The target is a DRTGG domain-containing protein from Clostridia.

Target sequence: MKVSQIAQILRAEVRCGEENLDLDISYAVASDMMSDVLVCNDADRLLITGLCTVHTVLTAQILDLRAVVFVRSKRPTPEMIEVAQQNGIAILCTDMSMYNACGELYKHGMKGRARPDGTD

Starting binder sequence: SLLDEMERELREEIALFQGLDALADVKYVQNEARYERDMAAAKGAGSLAAIRRAERFYREMERHYHQVKRNIAGLIVEYRRRLRAVERLNQ

In silico complex, binder last:
């Protein structure tokens, strides 16, 4: 699923990183706890979060993520946008709750990563 | 007080940046180990294409690491500047 399709499905505003709109995203992770995000080593993930901080953007950079969705009408600061822009990270902002954003993407075929033991 | 809370929050933010700085080093070590394994396997197989892929991975992970380190260092400097300003107001 392309980043542009994700933005369309979520009715999201693209705040920066428009050069990544044509990238394919294979999996999504949704969490407000960065420790949960850090245990997944796969590139090509979408992060869905309500934790709208500079630390979130830096974590995305460290993990080489290409896109982040901020839910619940969270607004990134100019500093967050600058860091994301300099590092080619697409920032999407939606009014949806985390549950509704995950639900809409799941309905359109975006899956989560299977747990290591094969359970979800 | 409000200024006391602002100082505490800025100190916590700086500590989180320092933790991310250490995490970047852990990720770099993991990527270096992957490069060594991939290069050894590529040479063992006699595959020029696999050797070039490993070389490309190494160059990209080096570039990425240095970008991350520069960004974190810049943010630590800026947040320390903000902390000093708040400390002066809180005197």
């Amino acid at each position: 699923m392309k980043v542009s399709q994700i933005a369309q499905i979520l009715r999201a505003e693209v705040r920066c990183g428009e050069e990544n709109l044509d990238l394919d995203i294979s999996y999504a992770v949704a969490s407000d706890m960065m420790s949960d995000v850090l245990v997944c080593n796969d590139a090509d993930r979408l992060l869905i979060t309500g934790l709208c901080t500079v630390h979130t953007v830096l974590t995305a950079q460290i993990l080489d993520l290409r896109a982040v969705v901020f839910v619940r009408s969270k607004r990134p600061t100019p500093e967050m946008i600058e860091v994301a822009q300099q590092n080619g990270i697409a920032i999407l902002c939606t009014d949806m709750s985390m549950y509704n954003a995950c639900g809409e993407l799941y309905k359109h075929g975006m899956k989560g990563r299977a747990r290591p033991d094969g359970t979800d | 007080s409000l200024l006391d809370e602002m100082e505490r929050e800025l100190r916590e933010e700086i500590a989180l940046f320092q933790g991310l700085d250490a995490l970047a080093d852990v990720k770099y070590v993991q990527n270096e180990a992957r490069y060594e394994r991939d290069m050894a396997a590529a040479k063992g197989a006699g595959s020029l294409a696999a050797i070039r892929r490993a070389e490309r991975f190494y160059r990209e992970m080096e570039r990425h690491y240095h970008q991350v380190k520069r960004n974190i260092a810049g943010l630590i400097v800026e947040y320390r500047r903000r902390l000093r300003a708040v400390e002066r107001l809180n005197q």

All structures and binding effects here are predicted rather than measured, so they may be mistaken.

## Step 1: E13K

The binder's Glu13, on its first helix, hydrogen-bonds to the target's His55. What does reversing its charge with E13K do?

Result: The predicted effect is negative, and the starting design remains the incumbent, our best so far. No reliable bound pose emerges, perhaps because a positive side chain is a poor partner for His55.

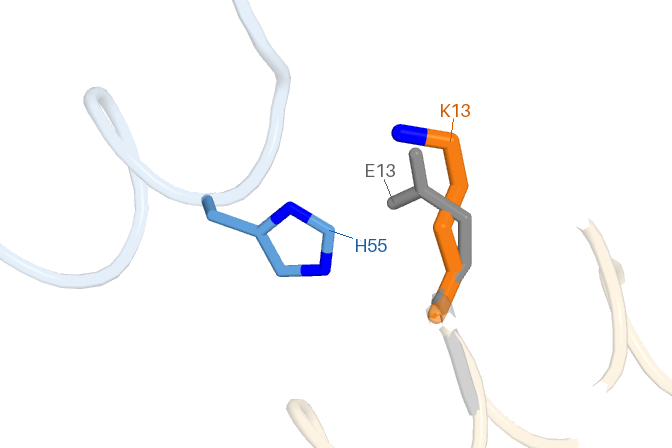
E13K overlaid on the earlier design's pose, with the old side chain gray, the new one orange and the target's His55 blue. These views use one predicted model apiece and draw its polar contacts as dashes; the description keeps to bonds found in a majority of the models.

## Step 2: H64N

On the binder's second helix, His64 hydrogen-bonds to the backbone of target Gln61 and rests against Gln61 and Asp64. How does the smaller asparagine compare?

Result: H64N ranks higher and is carried forward. Asn64 keeps the backbone bond without the packing, and binder Ala24 now meets target Ile62. A compact polar group may let the binder settle closer.

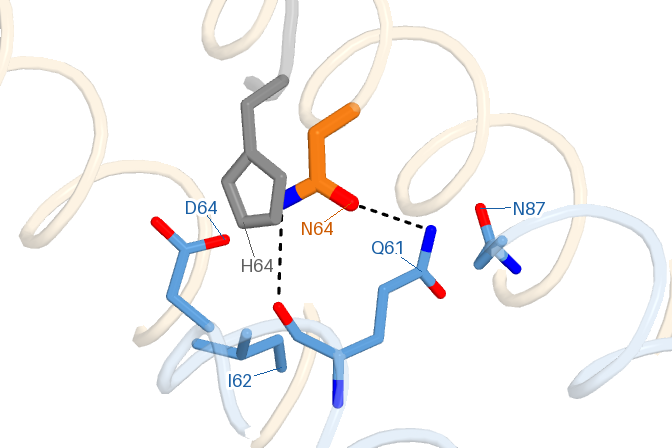
H64N with target Gln61, Ile62, Asp64 and Asn87.

## Step 3: L20M+A24V

Binder Leu20 lies against target His55, Leu58 and Ile62, while Ala24 touches only Ile62. What happens with methionine and valine in their places?

Result: The pair is predicted to be very harmful. It yields no dependable pose; crowding near Ile62 is plausible, but neither mutation can be singled out.

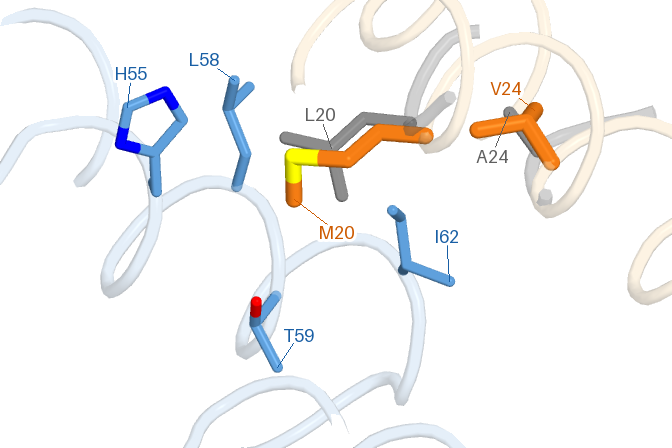
L20M+A24V with target His55, Leu58, Thr59 and Ile62.

## Step 4: Y79E

The binder's Tyr79 only grazes the target's Glu79, which happens to share its number. What does an acidic replacement do?

Result: Y79E ranks lower. The new glutamate finds no lasting contact, and binder Leu75 loses touch with target Glu79. The two negative charges probably repel.

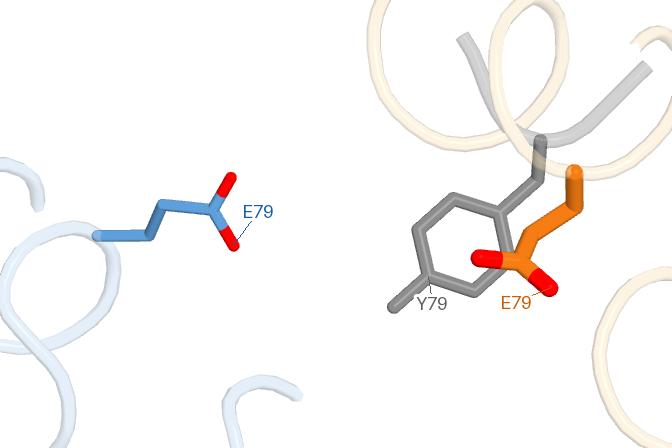
Y79E with the target's Glu79.

## Step 5: E13R

Binder Glu13 still hydrogen-bonds to target His55. How does arginine fare here?

Result: The predicted effect is strongly negative. As with lysine, there is no trustworthy pose, suggesting that long, positive side chains do not suit this spot.

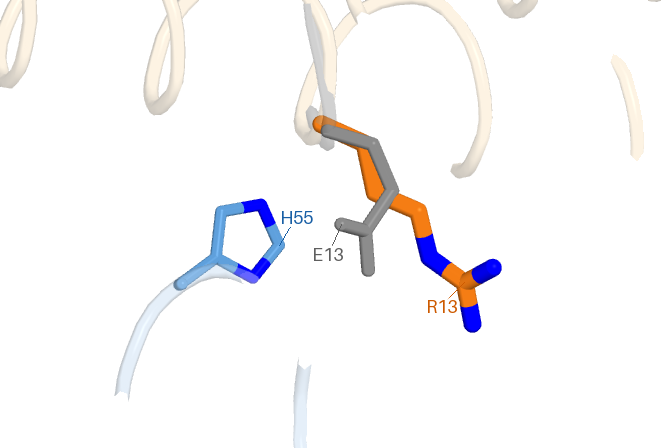
E13R overlaid on the earlier design's pose, with target His55.

## Step 6: H66R+Y79R

Binder His66 has no consistent target contact, and Tyr79 just brushes target Glu79. What if both become arginine?

Result: This design ranks far higher and becomes the incumbent. Arg79 forms a salt bridge with target Glu79, while Arg66 still has no steady partner. The bridge is the likelier cause, though neither mutation is tested alone. The gain comes despite binder Glu78 sitting near the like-charged Glu79, and despite binder Glu13 and Lys27 losing hydrogen bonds to target His55 and Asn41, respectively.

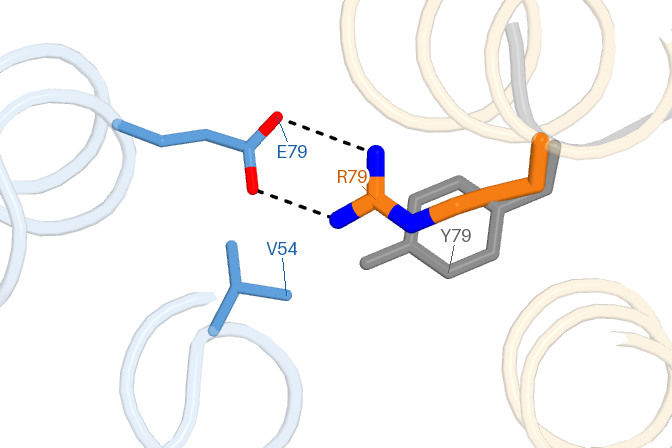
Y79R with target Val54 and Glu79.

## Step 7: L20F

Binder Leu20 spans target His55, Leu58 and Ile62. What does a larger, aromatic side chain do there?

Result: L20F is predicted to be harmful. Phe20 touches the same three residues and binder Lys27 regains its bond to Asn41, but binder Ile72 loses Leu58. The ring's bulk may disturb the neighboring packing.

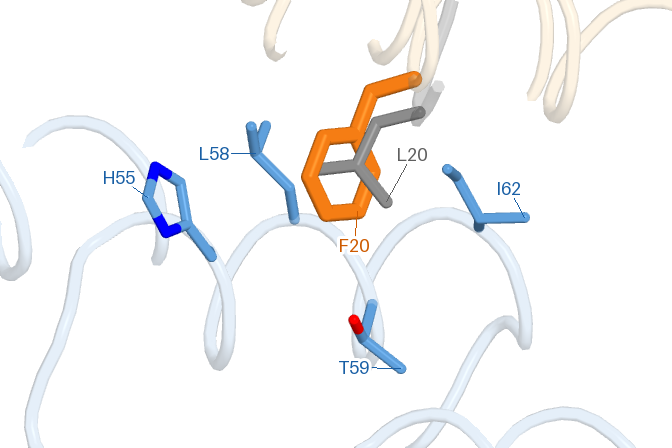
L20F with target His55, Leu58, Thr59 and Ile62.

## Step 8: L75F

Binder Leu75 sits against target Leu58 and Glu79. How does the same swap to phenylalanine play out here?

Result: The predicted effect is positive, and L75F joins the incumbent. Phe75 keeps both contacts and adds target Val54 and Val83, while binder Lys27 recovers its bond to Asn41. The ring probably covers this hydrophobic patch more fully.

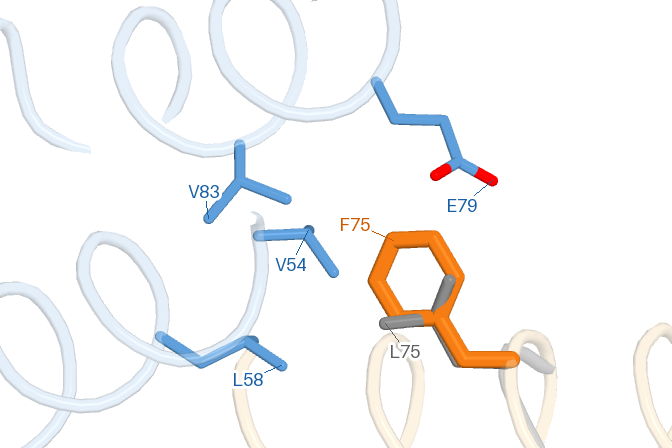
L75F with target Val54, Leu58, Glu79 and Val83.

## Step 9: L20V

Binder Leu20 reaches target His55, Leu58 and Ile62. What comes of shortening it to valine?

Result: L20V ranks far lower. Val20 misses Ile62, binder Asn64 loses its hydrogen bonds to target Gln61 and Asn87, and binder Asn71 loses its bond to Gln61. New contacts from binder Glu13 to target His55 and from Leu23 to target Thr59 do not compensate. Leucine's particular shape seems to keep both helices seated.

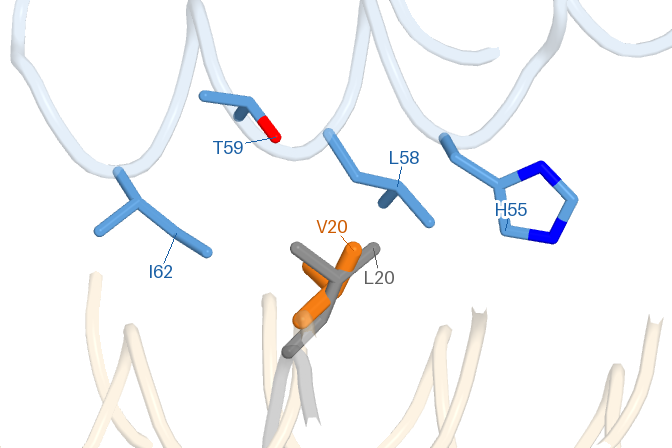
L20V with target His55, Leu58, Thr59 and Ile62.

## Step 10: N71T

Binder Asn71 hydrogen-bonds to target Gln61 and Gln86. How does threonine, another small polar residue, compare?

Result: The predicted effect is negative. Thr71 trades both bonds for contact with target Leu58, and binder Asn64 loses its bond to Asn87. Asparagine's amide can probably link two partners in a way threonine's hydroxyl cannot.

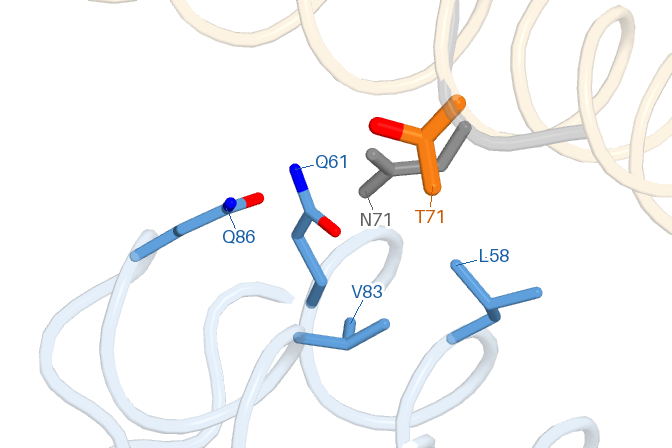
N71T with target Leu58, Gln61, Val83 and Gln86.

## Step 11: F17M+N71V

Binder Phe17 covers target Val54, His55 and Leu58, while Asn71 bonds to target Gln61 and Gln86. What do methionine and valine change?

Result: Together they are predicted to be very harmful. Met17 misses Val54, and Val71 touches Leu58 but makes neither bond. Binder Glu13, Asn64 and Ile72 also each lose a contact, though Asn64 gains a bond to Gln61. Lost packing and lost hydrogen bonds may both contribute.

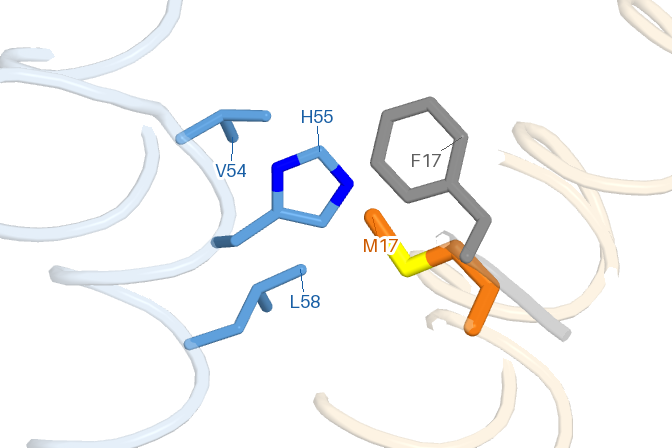
F17M with target Val54, His55 and Leu58.

## Step 12: F17V+V68A

Binder Phe17 rests on target Val54, His55 and Leu58, and Val68 on target Gln61 and Ile62. What if both shrink?

Result: The variant ranks far below the incumbent. Val17 retains only Leu58 and Ala68 only Gln61, while binder Glu13 and Ile72 lose their packing. Reduced hydrophobic coverage is the likely cause, with each mutation's share unknown.

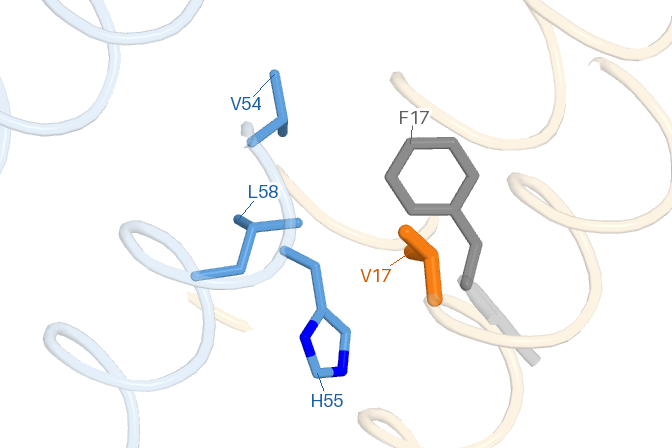
F17V with target Val54, His55 and Leu58.

## Step 13: F75N

Binder Phe75 contacts target Val54, Leu58, Glu79 and Val83. How does a small polar amide fare in its place?

Result: The predicted effect is strongly negative. Asn75 merely skims the first three and misses Val83. Other contacts shuffle, with binder Lys27 exchanging target Asn41 for a salt bridge to target Asp64, but apparently nothing makes up for uncovering the hydrophobic patch.

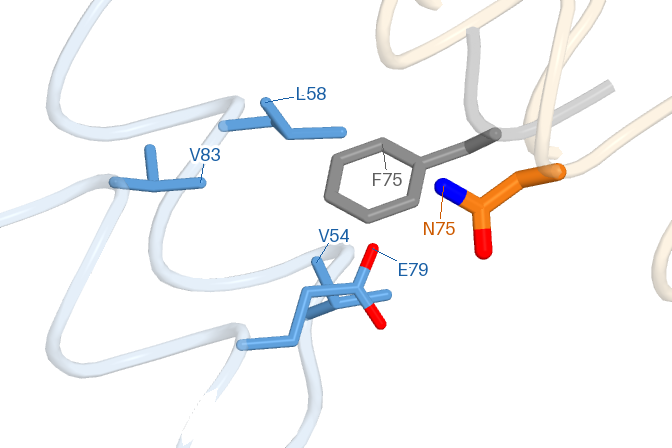
F75N with target Val54, Leu58, Glu79 and Val83.

## Step 14: N71H

Binder Asn71 links target Gln61 and Gln86. What happens with histidine, which can also donate and accept hydrogen bonds?

Result: N71H ranks lower. His71 keeps the Gln86 bond and touches target Val83, but loses Gln61, and binder Lys27 and Asn64 each drop a hydrogen bond. Every replacement tried here loses its link to Gln61, suggesting that this bond matters.

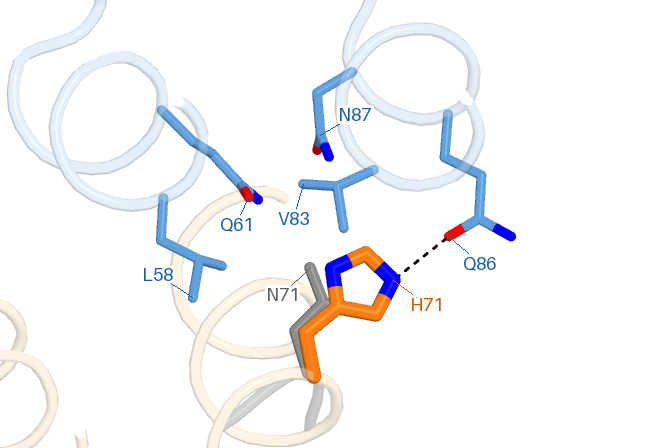
N71H with target Leu58, Gln61, Val83, Gln86 and Asn87.

## Step 15: A24I

Binder Ala24 touches target Ile62. What does more hydrophobic bulk do?

Result: A24I is predicted to be harmful. Ile24 still meets Ile62, but binder Lys27 no longer does, and binder Ile72 loses target Leu58. The larger side chain may wedge its neighbors away.

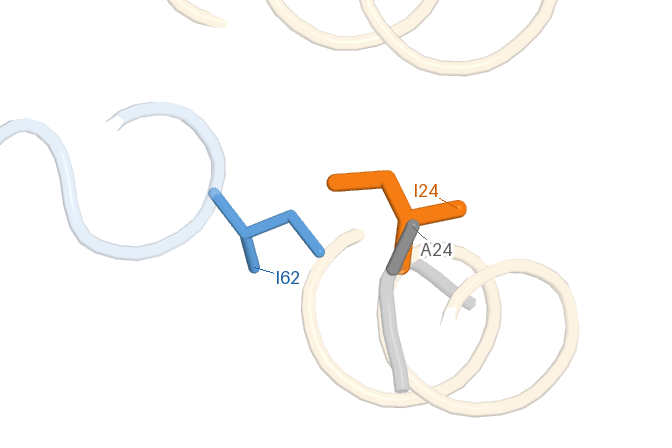
A24I with target Ile62.

## Step 16: F75K

Binder Phe75 touches the target's acidic Glu79 as well as Val54, Leu58 and Val83. How does a positively charged lysine compare?

Result: F75K ranks far lower. Lys75 forms a salt bridge with Glu79 but gives up all three hydrophobic partners, and binder Asn64 loses its bond to Asn87. At this position, nonpolar coverage appears to outweigh charge pairing.

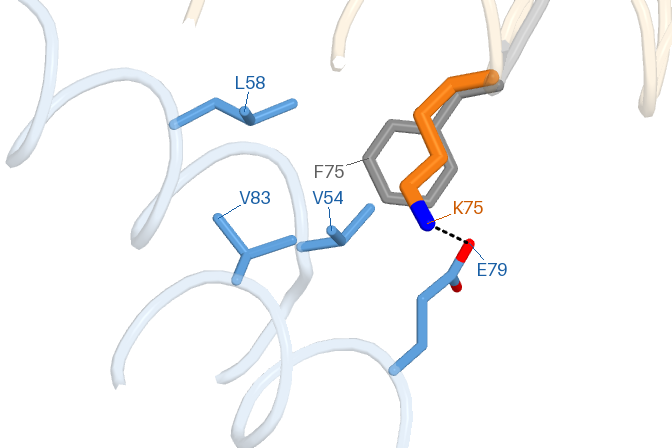
F75K with target Val54, Leu58, Glu79 and Val83.

## Step 17: V68M

Binder Val68 nestles against target Gln61 and Ile62. What changes with the longer methionine?

Result: The predicted effect is strongly negative. Met68 keeps both contacts, but binder Ala24 loses Ile62, and binder Asn64 loses its bonds to the Gln61 backbone and Asn87. The extra length probably props this end of the interface open.

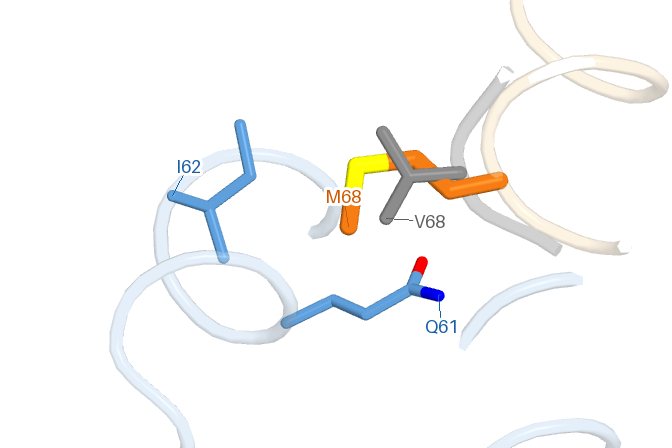
V68M with target Gln61 and Ile62.

## Step 18: E7A+F75L

Binder Glu7 has no lasting target contact, while Phe75 meets target Val54, Leu58, Glu79 and Val83. What comes of pairing an alanine at 7 with a return to leucine at 75?

Result: The pair ranks lower. Ala7 stays out of the interface, and Leu75 misses Val54 and Val83. This mirrors step 8, so the lost ring is the likely cause, although E7A is not tested alone.

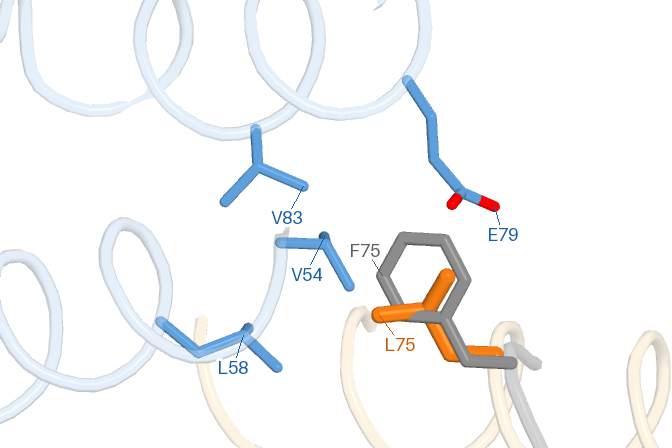
F75L with target Val54, Leu58, Glu79 and Val83.

## What this target wants

The best design is the last incumbent, H64N+H66R+L75F+Y79R, which ranks far higher than the start and has a confidently predicted interface.

Final binder sequence: SLLDEMERELREEIALFQGLDALADVKYVQNEARYERDMAAAKGAGSLAAIRRAERFYREMERNYRQVKRNIAGFIVERRRRLRAVERLNQ

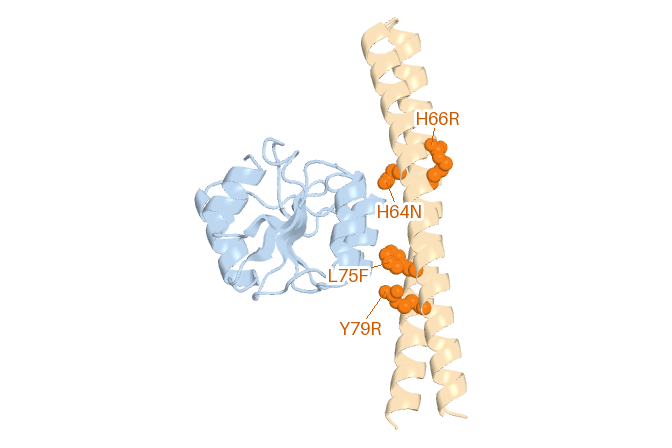
The final complex, with the target pale blue, the binder pale orange and the side chains changed from the start as orange spheres.

The predictions favor a closely fitted hydrophobic core over the target's Val54, His55, Leu58, Ile62 and Val83. On the binder, that means phenylalanine at 75, leucine at 20 and compact side chains at Ala24 and Val68. The ring of Phe17 probably belongs too, though it is only changed alongside other mutations.

Around that core, they favor asparagines at binder positions 64 and 71, which hydrogen-bond to target Gln61, Gln86 and Asn87, and probably an arginine at 79 to pair with target Glu79.

They disfavor a positive charge at binder position 13, a negative one at 79, polar or charged residues at 75, extra bulk at 24 or 68, and resizing Leu20 in either direction. Several lower-ranked variants keep or add local contacts while losing others farther away, so judge each mutation across the whole interface.